# Side-chain replacements in an antibody Fv against an AsnC-family regulator

The site on this AsnC-family transcriptional regulator from Halobacteria posed a mixed chemical problem. Helices and adjoining loops placed aliphatic side chains beside charged groups and exposed backbone, so a binder had to cover nonpolar surface without leaving polar atoms unpaired. All structures and binding outcomes described here were computed, and none was measured.

Target sequence: MVTAYVLIKANVPAVDQIRDAITELDGVVATNIVAGDVDIITKIDVETPADVREIVTSGVLTITGVENTHTYMAME

Starting Fv: VH: EVQLLESGGGVVQPGGSLRLSCAASGFTSNFNYANWVRQAPGRGLEWVSAIVGDDGSTYYADSVKGRFTISRDNSKNTLYLQMNSLRAEDTAVYYCAKKGSSDDSGYSGNGFDYWGQGTLVTVSS VL: DIVMTQSPLSLPVTPGEPASISCRSSQSKKKKKNSYLLDWYLQKPGQSPQLLIYLVSVRASGVPDRFSGSGSGTDFTLKISRVEAEDVGVYYCMQVYPGRLTFGQGTRLEIK

Modelled complex:
Amino acid sequence: MVTAYVLIKANVPAVDQIRDAITELDGVVATNIVAGDVDIITKIDVETPADVREIVTSGVLTITGVENTHTYMAME
Amino acid sequence: EVQLLESGGGVVQPGGSLRLSCAASGFTSNFNYANWVRQAPGRGLEWVSAIVGDDGSTYYADSVKGRFTISRDNSKNTLYLQMNSLRAEDTAVYYCAKKGSSDDSGYSGNGFDYWGQGTLVTVSS
Amino acid sequence: DIVMTQSPLSLPVTPGEPASISCRSSQSKKKKKNSYLLDWYLQKPGQSPQLLIYLVSVRASGVPDRFSGSGSGTDFTLKISRVEAEDVGVYYCMQVYPGRLTFGQGTRLEIK
């Protein structure tokens, strides 16, 4: 079991819709709109690190309005 | 000023090969998410292929899978489409389209804001 | 595979009158994962496509407020409250889903 946190820069006018779209992705357990240098932080719980990469590339980055992501793998 | 420019189109016989290039200039962003989209004469748009993320995950439409290969060289700001085993139904104008970043001129915040002018591929016997 | 079906395919409109374009996804209603990933593009004569609406209803930057999008599930609508001459072109809906994108057939809007 692998936990990752994905920091997402997104188009602010659509941030609510983007949060909702991310929440529908398999493996996503939490999605929060945040203040600061990024706009959304999402928590992913999956079986393998490759699953994290697939969710980010085929799921998160393909959502219209997502600019970029940075993925942090939990060490605990 | 930002620009995408496709090249490498031309006339080939069925079964032939072509390599398309898309050069990006003036962008702060790279080809972190980019697509090839085609349009047959008098027809609508058809998605062909995408390359996504820092690791370069690739995706293909069923109609081209196994025959076409998308790739990129971010050090040259260039996207490629290698087209093999070409068929008459591959005849189309091929566009590259990319996401940008908030630092790029003309950024609207989303999707494929930036499109090239297209390059024509004609497959005929 | 998902098929996106647009209606009408040809749309002659008198300037100043409203226009409406529908888009239906063949995807099952039970697959909620694509319910918000519907975009609209316009291809003006001789130009590359440009984004109008994303995530069903959000206008892209610089798009006039006479354009609006709505819908849910498998049924989506683009509306133009008052058509202008500059709105001529082919309108496409596009659905995004994991590892794929699908365009509708296009709706050609013309001034009559």
């Amino acid at each position: 079991m692998v936990t990752a946190y994905v920091l997402i820069k997104a188009n602010v006018p659509a941030v609510d819709q983007i949060r909702d779209a991310i929440t529908e992705l398999d493996g996503v357990v939490a999605t929060n709109i945040v203040a600061g240098d990024v706009d959304i932080i999402t928590k992913i719980d999956v079986e393998t690190p490759a699953d994290v990469r697939e969710i980010v590339t085929s799921g998160v980055l393909t959502i219209t309005g997502v600019e970029n992501t940075h993925t942090y793998m939990a060490m605990e | 000023e930002v620009q995408l420019l496709e090249s490498g189109g031309g006339v080939v016989q069925p079964g032939g090969s072509l390599r398309l290039s898309c050069a990006a200039s003036g962008f702060t962003s790279n080809f972190n998410y980019a697509n090839w989209v085609r349009q047959a004469p008098g027809r609508g748009l058809e998605w062909v292929s995408a390359i996504v993320g820092d690791d370069g995950s690739t995706y293909y439409a069923d109609s081209v899978k196994g025959r076409f290969t998308i790739s990129r060289d971010n050090s040259k700001n260039t996207l490629y489409l290698q087209m093999n085993s070409l068929r008459a139904e591959d005849t189309a104008v091929y566009y590259c389209a990319k996401k940008g970043s908030s630092d790029d001129s003309g950024y609207s915040g989303n999707g494929f804001d930036y499109w090239g002018q297209g390059t024509l591929v004609t497959v005929s016997s | 595979d998902i098929v996106m079906t647009q209606s009408p395919l040809s749309l002659p409109v008198t300037p100043g009158e409203p226009a409406s374009i529908s888009c239906r996804s063949s995807q099952s209603k039970k697959k909620k994962k694509n319910s918000y990933l519907l975009d609209w593009y316009l291809q003006k004569p001789g130009q590359s496509p440009q984004l109008l609406i994303y995530l069903v209803s959000v206008r892209a930057s610089g798009v006039p407020d006479r354009f609006s999008g709505s819908g849910s599930g498998t049924d989506f609508t683009l509306k133009i409250s008052r058509v202008e001459a500059e709105d001529v072109g082919v309108y496409y809906c596009m659905q995004v889903y994991p590892g794929r994108l699908t365009f509708g057939q296009g709706t050609r809007l013309e001034i009559k």

Numbering ran sequentially along each chain, without an antibody scheme. Each variant was built on, and compared with, the best design so far, termed the incumbent.

## Heavy-chain K99W and light-chain G99K

The predicted effect of heavy-chain K99W with light-chain G99K was a large reduction in binding. Heavy-chain Lys99, in CDR-H3, had hydrogen-bonded to the backbone of target Leu61, Ile63 and Val66, an arrangement that an indole could hardly reproduce. Light-chain Gly99 had only grazed target Ser58. The variant gave no reliable pose.

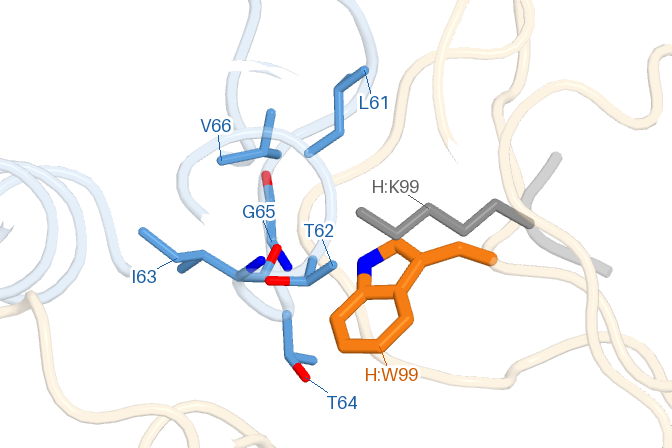
Heavy-chain K99W overlaid on the earlier pose near target Leu61 to Val66, with the old side chain gray, the new one orange and target residues blue. In every panel, a dashed line is a polar contact in that particular model; a bond that most other predictions lack is treated as absent in the text.

## Heavy-chain Y59M/G109D and light-chain Y36G/Y54H

With these four replacements, the Fv was predicted to bind far less tightly, and its placement became uncertain. Heavy-chain Tyr59 had hydrogen-bonded to target Thr57, while heavy-chain Gly109 and light-chain framework Tyr54 had both bonded to target Asn11. Several polar contacts were thus at risk together; light-chain Tyr36 had made no lasting contact.

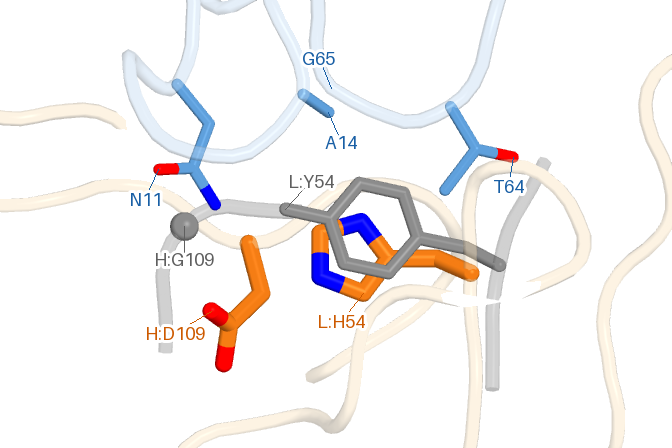
Light-chain Y54H and heavy-chain G109D overlaid on the earlier pose near target Asn11, Ala14 and Thr64.

## Heavy-chain S57N and light-chain S35L/L37W/L55K

For this set, the computed verdict was a large loss, with no dependable pose. Light-chain Leu37 had rested on target Ile63, and light-chain Leu55 on target Gln17 and Ile18. Added bulk and charge may have disrupted this largely aliphatic patch, although heavy-chain Ser57 had also lain against target Thr57.

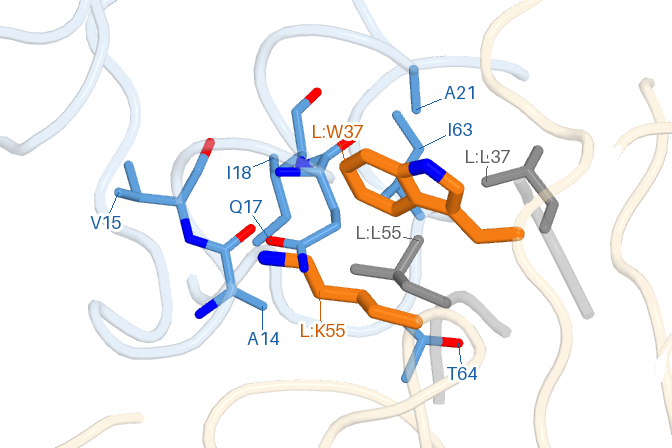
Light-chain L55K/L37W overlaid on the earlier pose near target Gln17, Ile18 and Ile63.

## Heavy-chain Y33H/S102G

The predicted binding call for heavy-chain Y33H/S102G was a loss. Tyr33 had covered target Leu61 and Thr62, whereas the smaller histidine only brushed Leu61. Heavy-chain Ser102 had hydrogen-bonded to target Glu67 through both backbone and side chain, and glycine retained neither bond. Either deficit could have contributed.

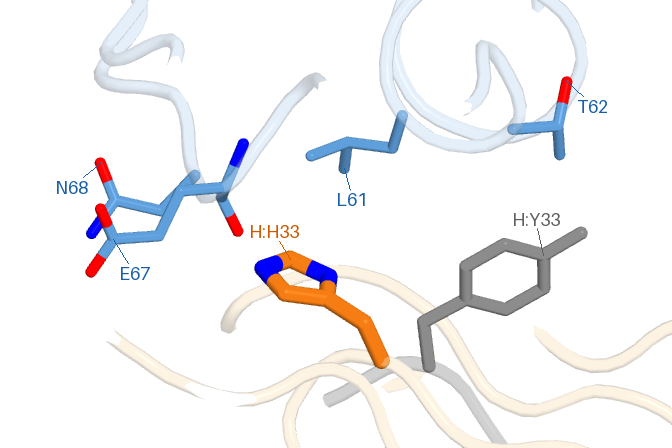
Heavy-chain Y33H beside target Leu61 and Thr62.

## Heavy-chain S102D and light-chain K32R

The modelled effect of heavy-chain S102D with light-chain K32R was a sharp reduction in binding, leaving the pose unresolved. Aspartate substituted a carboxylate for the hydroxyl donating to target Glu67, plausibly causing repulsion. Light-chain Lys32 had scarcely reached target Glu24.

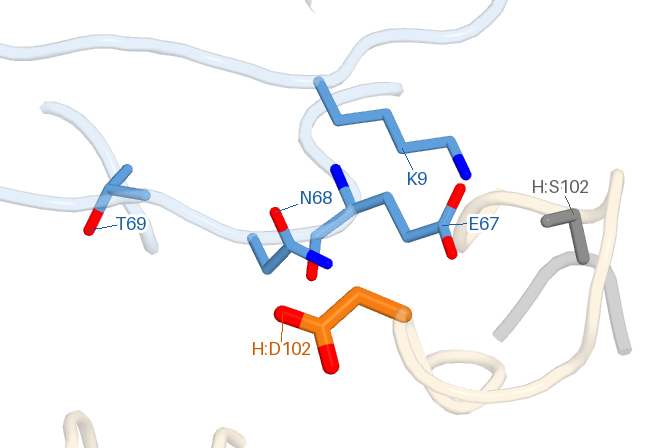
Heavy-chain S102D overlaid on the earlier pose near target Lys9 and Glu67.

## Heavy-chain V52S/K99Y and light-chain S35N/Y36N

With these replacements, the Fv was expected to bind much less tightly, and no credible complex emerged. Heavy-chain Val52 had supplied nonpolar contact with target Thr57 and Leu61, a role ill suited to serine, and the backbone-binding amine of heavy-chain Lys99 was again removed. Both light-chain positions had been peripheral.

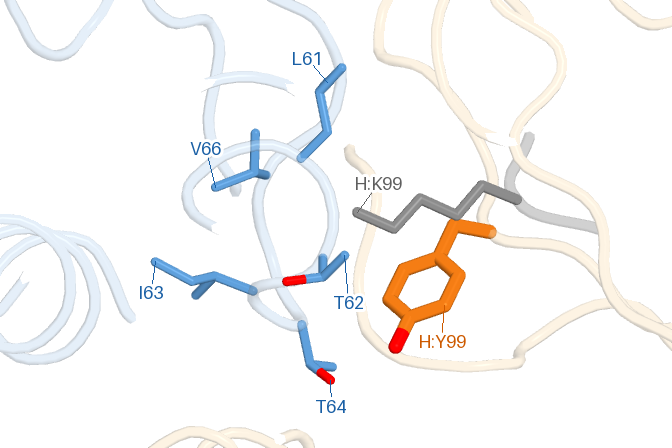
Heavy-chain K99Y overlaid on the earlier pose near target Leu61, Ile63 and Val66.

## Heavy-chain V52I/Y59F and light-chain K32G/Y54R

The computed verdict on this combination was a large loss, without a trustworthy pose. Phenylalanine lacked the hydroxyl that heavy-chain Tyr59 had offered target Thr57. Arginine displaced the light-chain Tyr54 ring from its place against target Ala14 and Thr64. Neither effect could be separated from the other replacements.

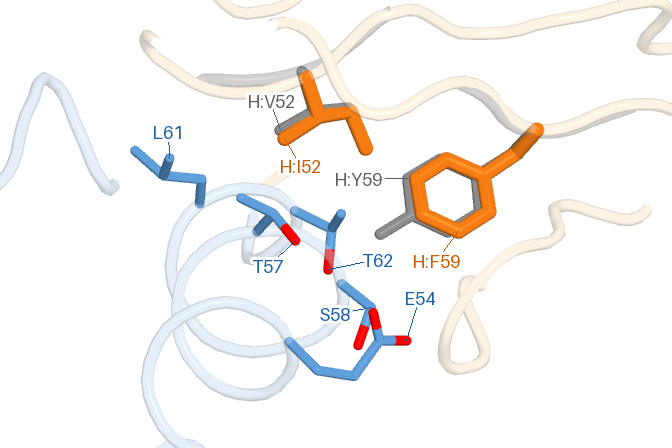
Heavy-chain Y59F/V52I overlaid on the earlier pose near target Thr57, Ser58 and Leu61.

## Heavy-chain G53S and light-chain L55M

The predicted call for heavy-chain G53S with light-chain L55M was a severe loss, and the binding mode was uncertain. Gly53 had lain marginally against target Leu61, and Leu55 had contacted target Gln17 and Ile18. These contacts did not explain so large a response to modest changes.

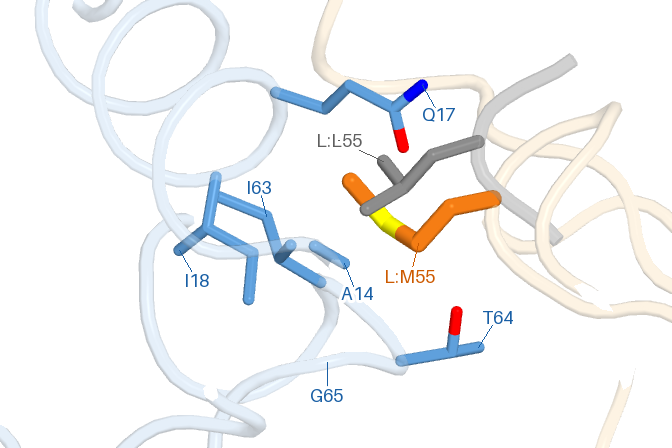
Light-chain L55M near target Ala14, Gln17 and Ile18.

## Light-chain S35A/Y36E

The predicted effect of light-chain S35A/Y36E was neutral, and the pair was not retained. Position 35 traded a faint contact with target Glu24 for one with target Ala21, while glutamate, like the preceding tyrosine, remained unengaged. Heavy-chain Tyr107 and Asn110 gained hydrogen bonds to target Asn11 and Gly65, respectively, without evident benefit.

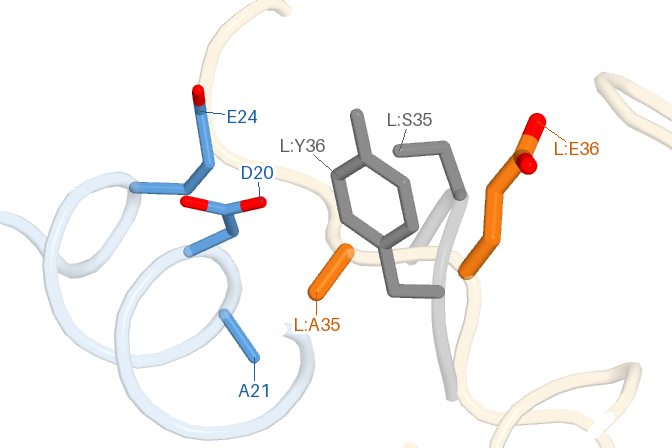
Light-chain S35A/Y36E near target Asp20, Ala21 and Glu24.

## Heavy-chain Y33I/K99L/S108K/G109V

With heavy-chain Y33I/K99L/S108K/G109V, the Fv was predicted to bind far more weakly and could not be placed reliably. Leucine could not donate the hydrogen bonds of Lys99. Branched valine may also have strained CDR-H3 where Gly109 had bonded to target Asn11, and the ring covering target Leu61 and Thr62 was gone.

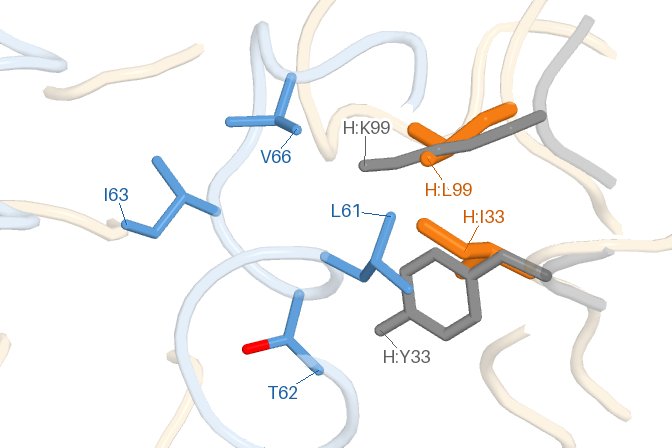
Heavy-chain K99L/Y33I overlaid on the earlier pose near target Leu61, Thr62 and Val66.

## Light-chain Y36K/G99A

For light-chain Y36K/G99A, the computed verdict was a gain, and this variant became the incumbent. In place of the unengaged CDR-L1 tyrosine, Lys36 lay along target Asp20, Ala21 and Glu24 and formed a salt bridge with Glu24, complementing an acidic helix face. Ala99, in CDR-L3, turned a glancing contact with target Ser58 into packing and a backbone hydrogen bond.

The heavy chain also adjusted: Gly100 replaced Gly109 as a partner of target Asn11, and Ser101 bonded to target Glu67. Neither replacement was tested alone, so the credit remained shared.

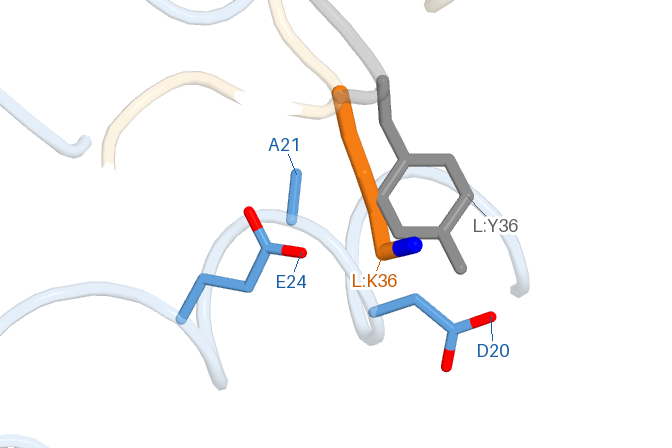
Light-chain Y36K beside target Asp20, Ala21 and Glu24.

## Heavy-chain D55W/G100S/G111E and light-chain Y54H

The predicted call for this group was a large loss. Heavy-chain Trp55 gained packing against target Arg53 and Thr57, but heavy-chain Ser100 and Tyr107 lost hydrogen bonds to target Asn11, and Glu111 made no stable contact. Light-chain His54 bonded to the backbone of target Thr64 but relinquished tyrosine's packing on target Val12 and Ala14. Disruption around the Asn11 loop probably outweighed the additions.

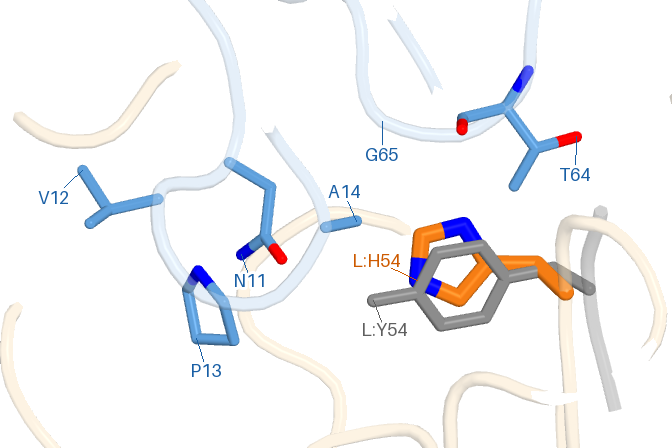
Light-chain Y54H near target Asn11, Val12, Ala14 and Thr64.

## Heavy-chain Y33M/D55E

The modelled effect of heavy-chain Y33M/D55E on binding was neutral, leaving the incumbent in place. Methionine preserved tyrosine's packing against target Thr62, suggesting that an aromatic ring was dispensable. Glu55 lay against target Arg53, which aspartate only grazed in the incumbent, but formed no salt bridge.

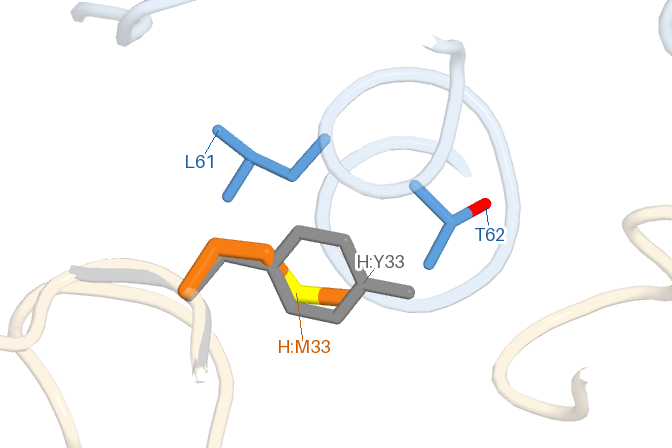
Heavy-chain Y33M beside target Leu61 and Thr62.

## Heavy-chain K99W and light-chain N34Y/K36Y/P98Q

With these changes, the Fv was expected to bind far less tightly, and no convincing pose was found. Two engaged amines were removed together: heavy-chain Lys99 at the target backbone and light-chain Lys36 at target Glu24. Light-chain Asn34 and Pro98 had made only marginal contacts.

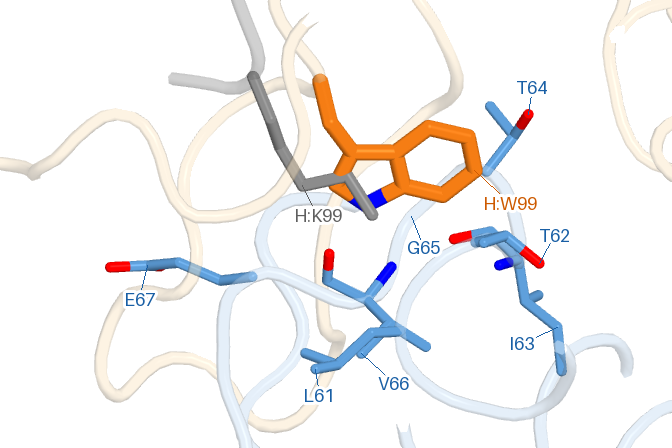
Heavy-chain K99W overlaid on the earlier pose near target Leu61 to Glu67.

## Heavy-chain Y33R/G100D/S101G and light-chain K36R

The computed verdict on this variant was a loss. Light-chain Arg36 preserved the salt bridge with target Glu24, pointing to the heavy chain as the likelier cause. There, Arg33 bonded to the backbone of target Leu61 and Val66 while Lys99 lost its backbone bonds, suggesting competition between the cations. Asp100 and Gly101 also forfeited hydrogen bonds to target Asn11 and Glu67, respectively.

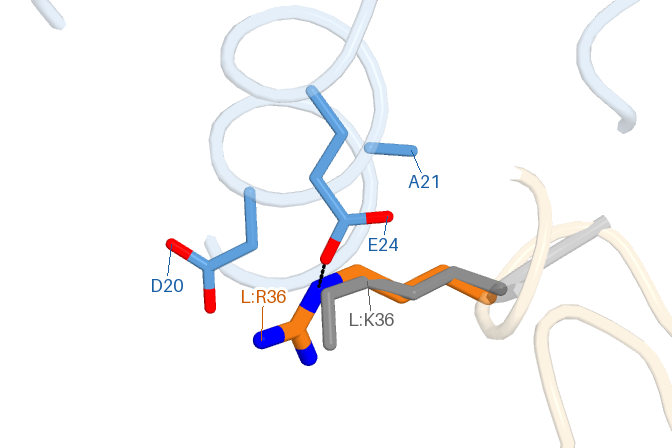
Light-chain K36R beside target Asp20, Ala21 and Glu24.

## Heavy-chain D103N and light-chain D39N

The predicted call for heavy-chain D103N with light-chain D39N was no change, and neither was kept. Asn39 maintained the hydrogen bond to target Thr64, which apparently required no charge. Asn103 lost aspartate's salt bridge with target Lys9, and heavy-chain Lys99 lost its bond to target Ile63. New bonds from heavy-chain Asn32 and Ser102 to target Glu67 may have compensated.

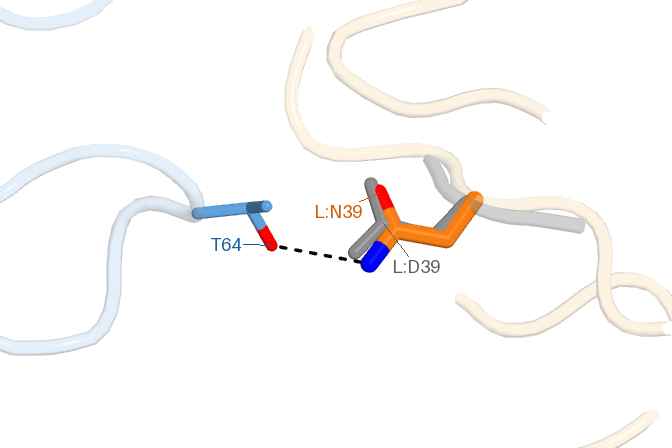
Light-chain D39N beside target Thr64.

## Heavy-chain Y59T/K99W and light-chain S35H/Y54H

The predicted effect of this set was a large reduction in binding, with no reliable complex. Besides heavy-chain Lys99 and light-chain Tyr54, it altered heavy-chain Tyr59 and light-chain Ser35, which in the incumbent hydrogen-bonded to target Thr57 and Glu24, respectively. With every replaced residue engaged, the loss could not be localized.

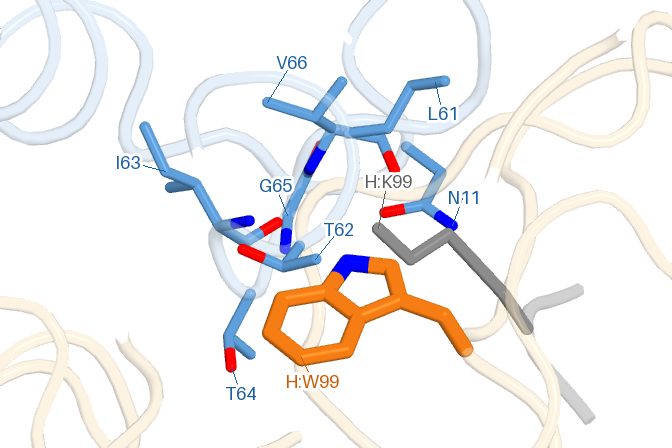
Heavy-chain K99W overlaid on the earlier pose near target Leu61, Ile63 and Val66.

## Heavy-chain D55E/G111A/D113I and light-chain P98K

With these four replacements, the Fv was predicted to bind more tightly, and the variant became the incumbent. Heavy-chain Glu55 formed a salt bridge with target Arg53, consistent with its longer reach, although D55E had brought no gain alongside Y33M. Heavy-chain Ala111 and Ile113 only skimmed target Thr64, and light-chain Lys98, like proline, hardly met target Ser58.

Elsewhere in the heavy chain, Val52 gained packing on target Thr62, Phe112 on target Asn11, and Ser102 bonded to target Glu67, while Gly100 and Tyr107 lost contacts with Asn11. A small CDR-H3 rearrangement may have helped, but no replacement was isolated.

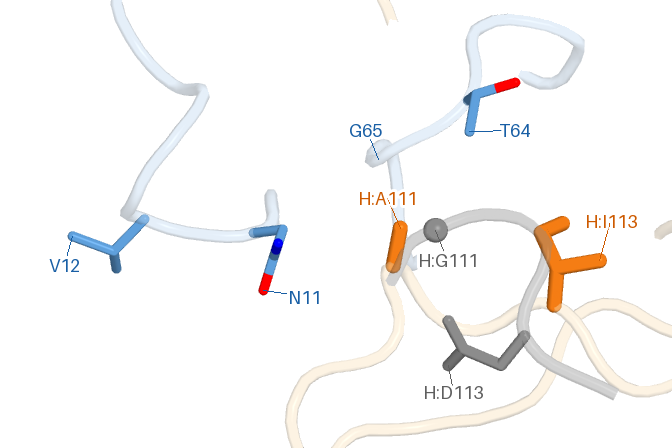
Heavy-chain G111A/D113I near target Asn11, Thr64 and Gly65.

## The resulting Fv

The best design combined heavy-chain D55E/G111A/D113I with light-chain Y36K/P98K/G99A. Its interface was modelled with confidence, and its predicted binding far exceeded that of the starting Fv.

Final Fv: VH: EVQLLESGGGVVQPGGSLRLSCAASGFTSNFNYANWVRQAPGRGLEWVSAIVGDEGSTYYADSVKGRFTISRDNSKNTLYLQMNSLRAEDTAVYYCAKKGSSDDSGYSGNAFIYWGQGTLVTVSS VL: DIVMTQSPLSLPVTPGEPASISCRSSQSKKKKKNSKLLDWYLQKPGQSPQLLIYLVSVRASGVPDRFSGSGSGTDFTLKISRVEAEDVGVYYCMQVYKARLTFGQGTRLEIK

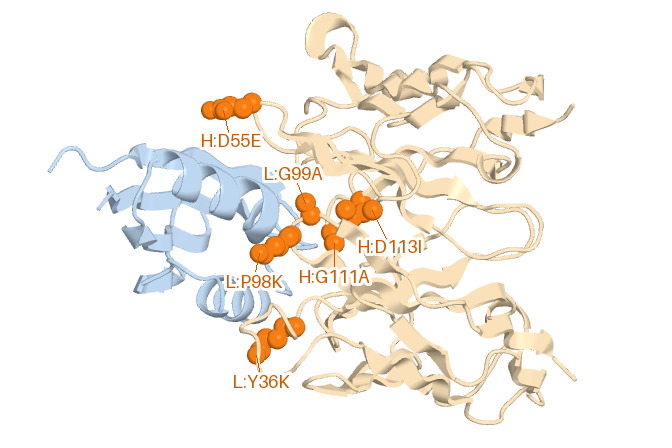
The whole final complex, with the target pale blue, the binder pale orange and side chains differing from the start as orange spheres.

## What the target asked of a binder

At the center, the predictions favored heavy-chain Lys99 donating to the backbone of target Leu61, Ile63 and Val66, with heavy-chain Ser101 and Ser102 offering hydroxyls to target Glu67. Light-chain Tyr54 and heavy-chain Tyr107 and Phe112 surrounded target Asn11. Heavy-chain Tyr59 bonded to target Thr57, and target Thr64 accepted aspartate or asparagine at light-chain 39.

Nonpolar contact came from heavy-chain Val52 and Tyr33 (or methionine) around target Thr62, and from light-chain Leu37 at target Ile63, Leu55 and Val58 at target Gln17, and Ala99 at target Ser58. At the edges, the favored designs carried complementary charges: light-chain Lys36 for target Glu24 and heavy-chain Glu55 for target Arg53.

The predictions disfavored every variant that replaced heavy-chain Lys99 or Ser102, or light-chain Tyr54 or Leu55. They also argued against an acid facing target Glu67 and a competing cation at heavy-chain 33. Because replacements always came in groups, these preferences remained inferences about individual positions.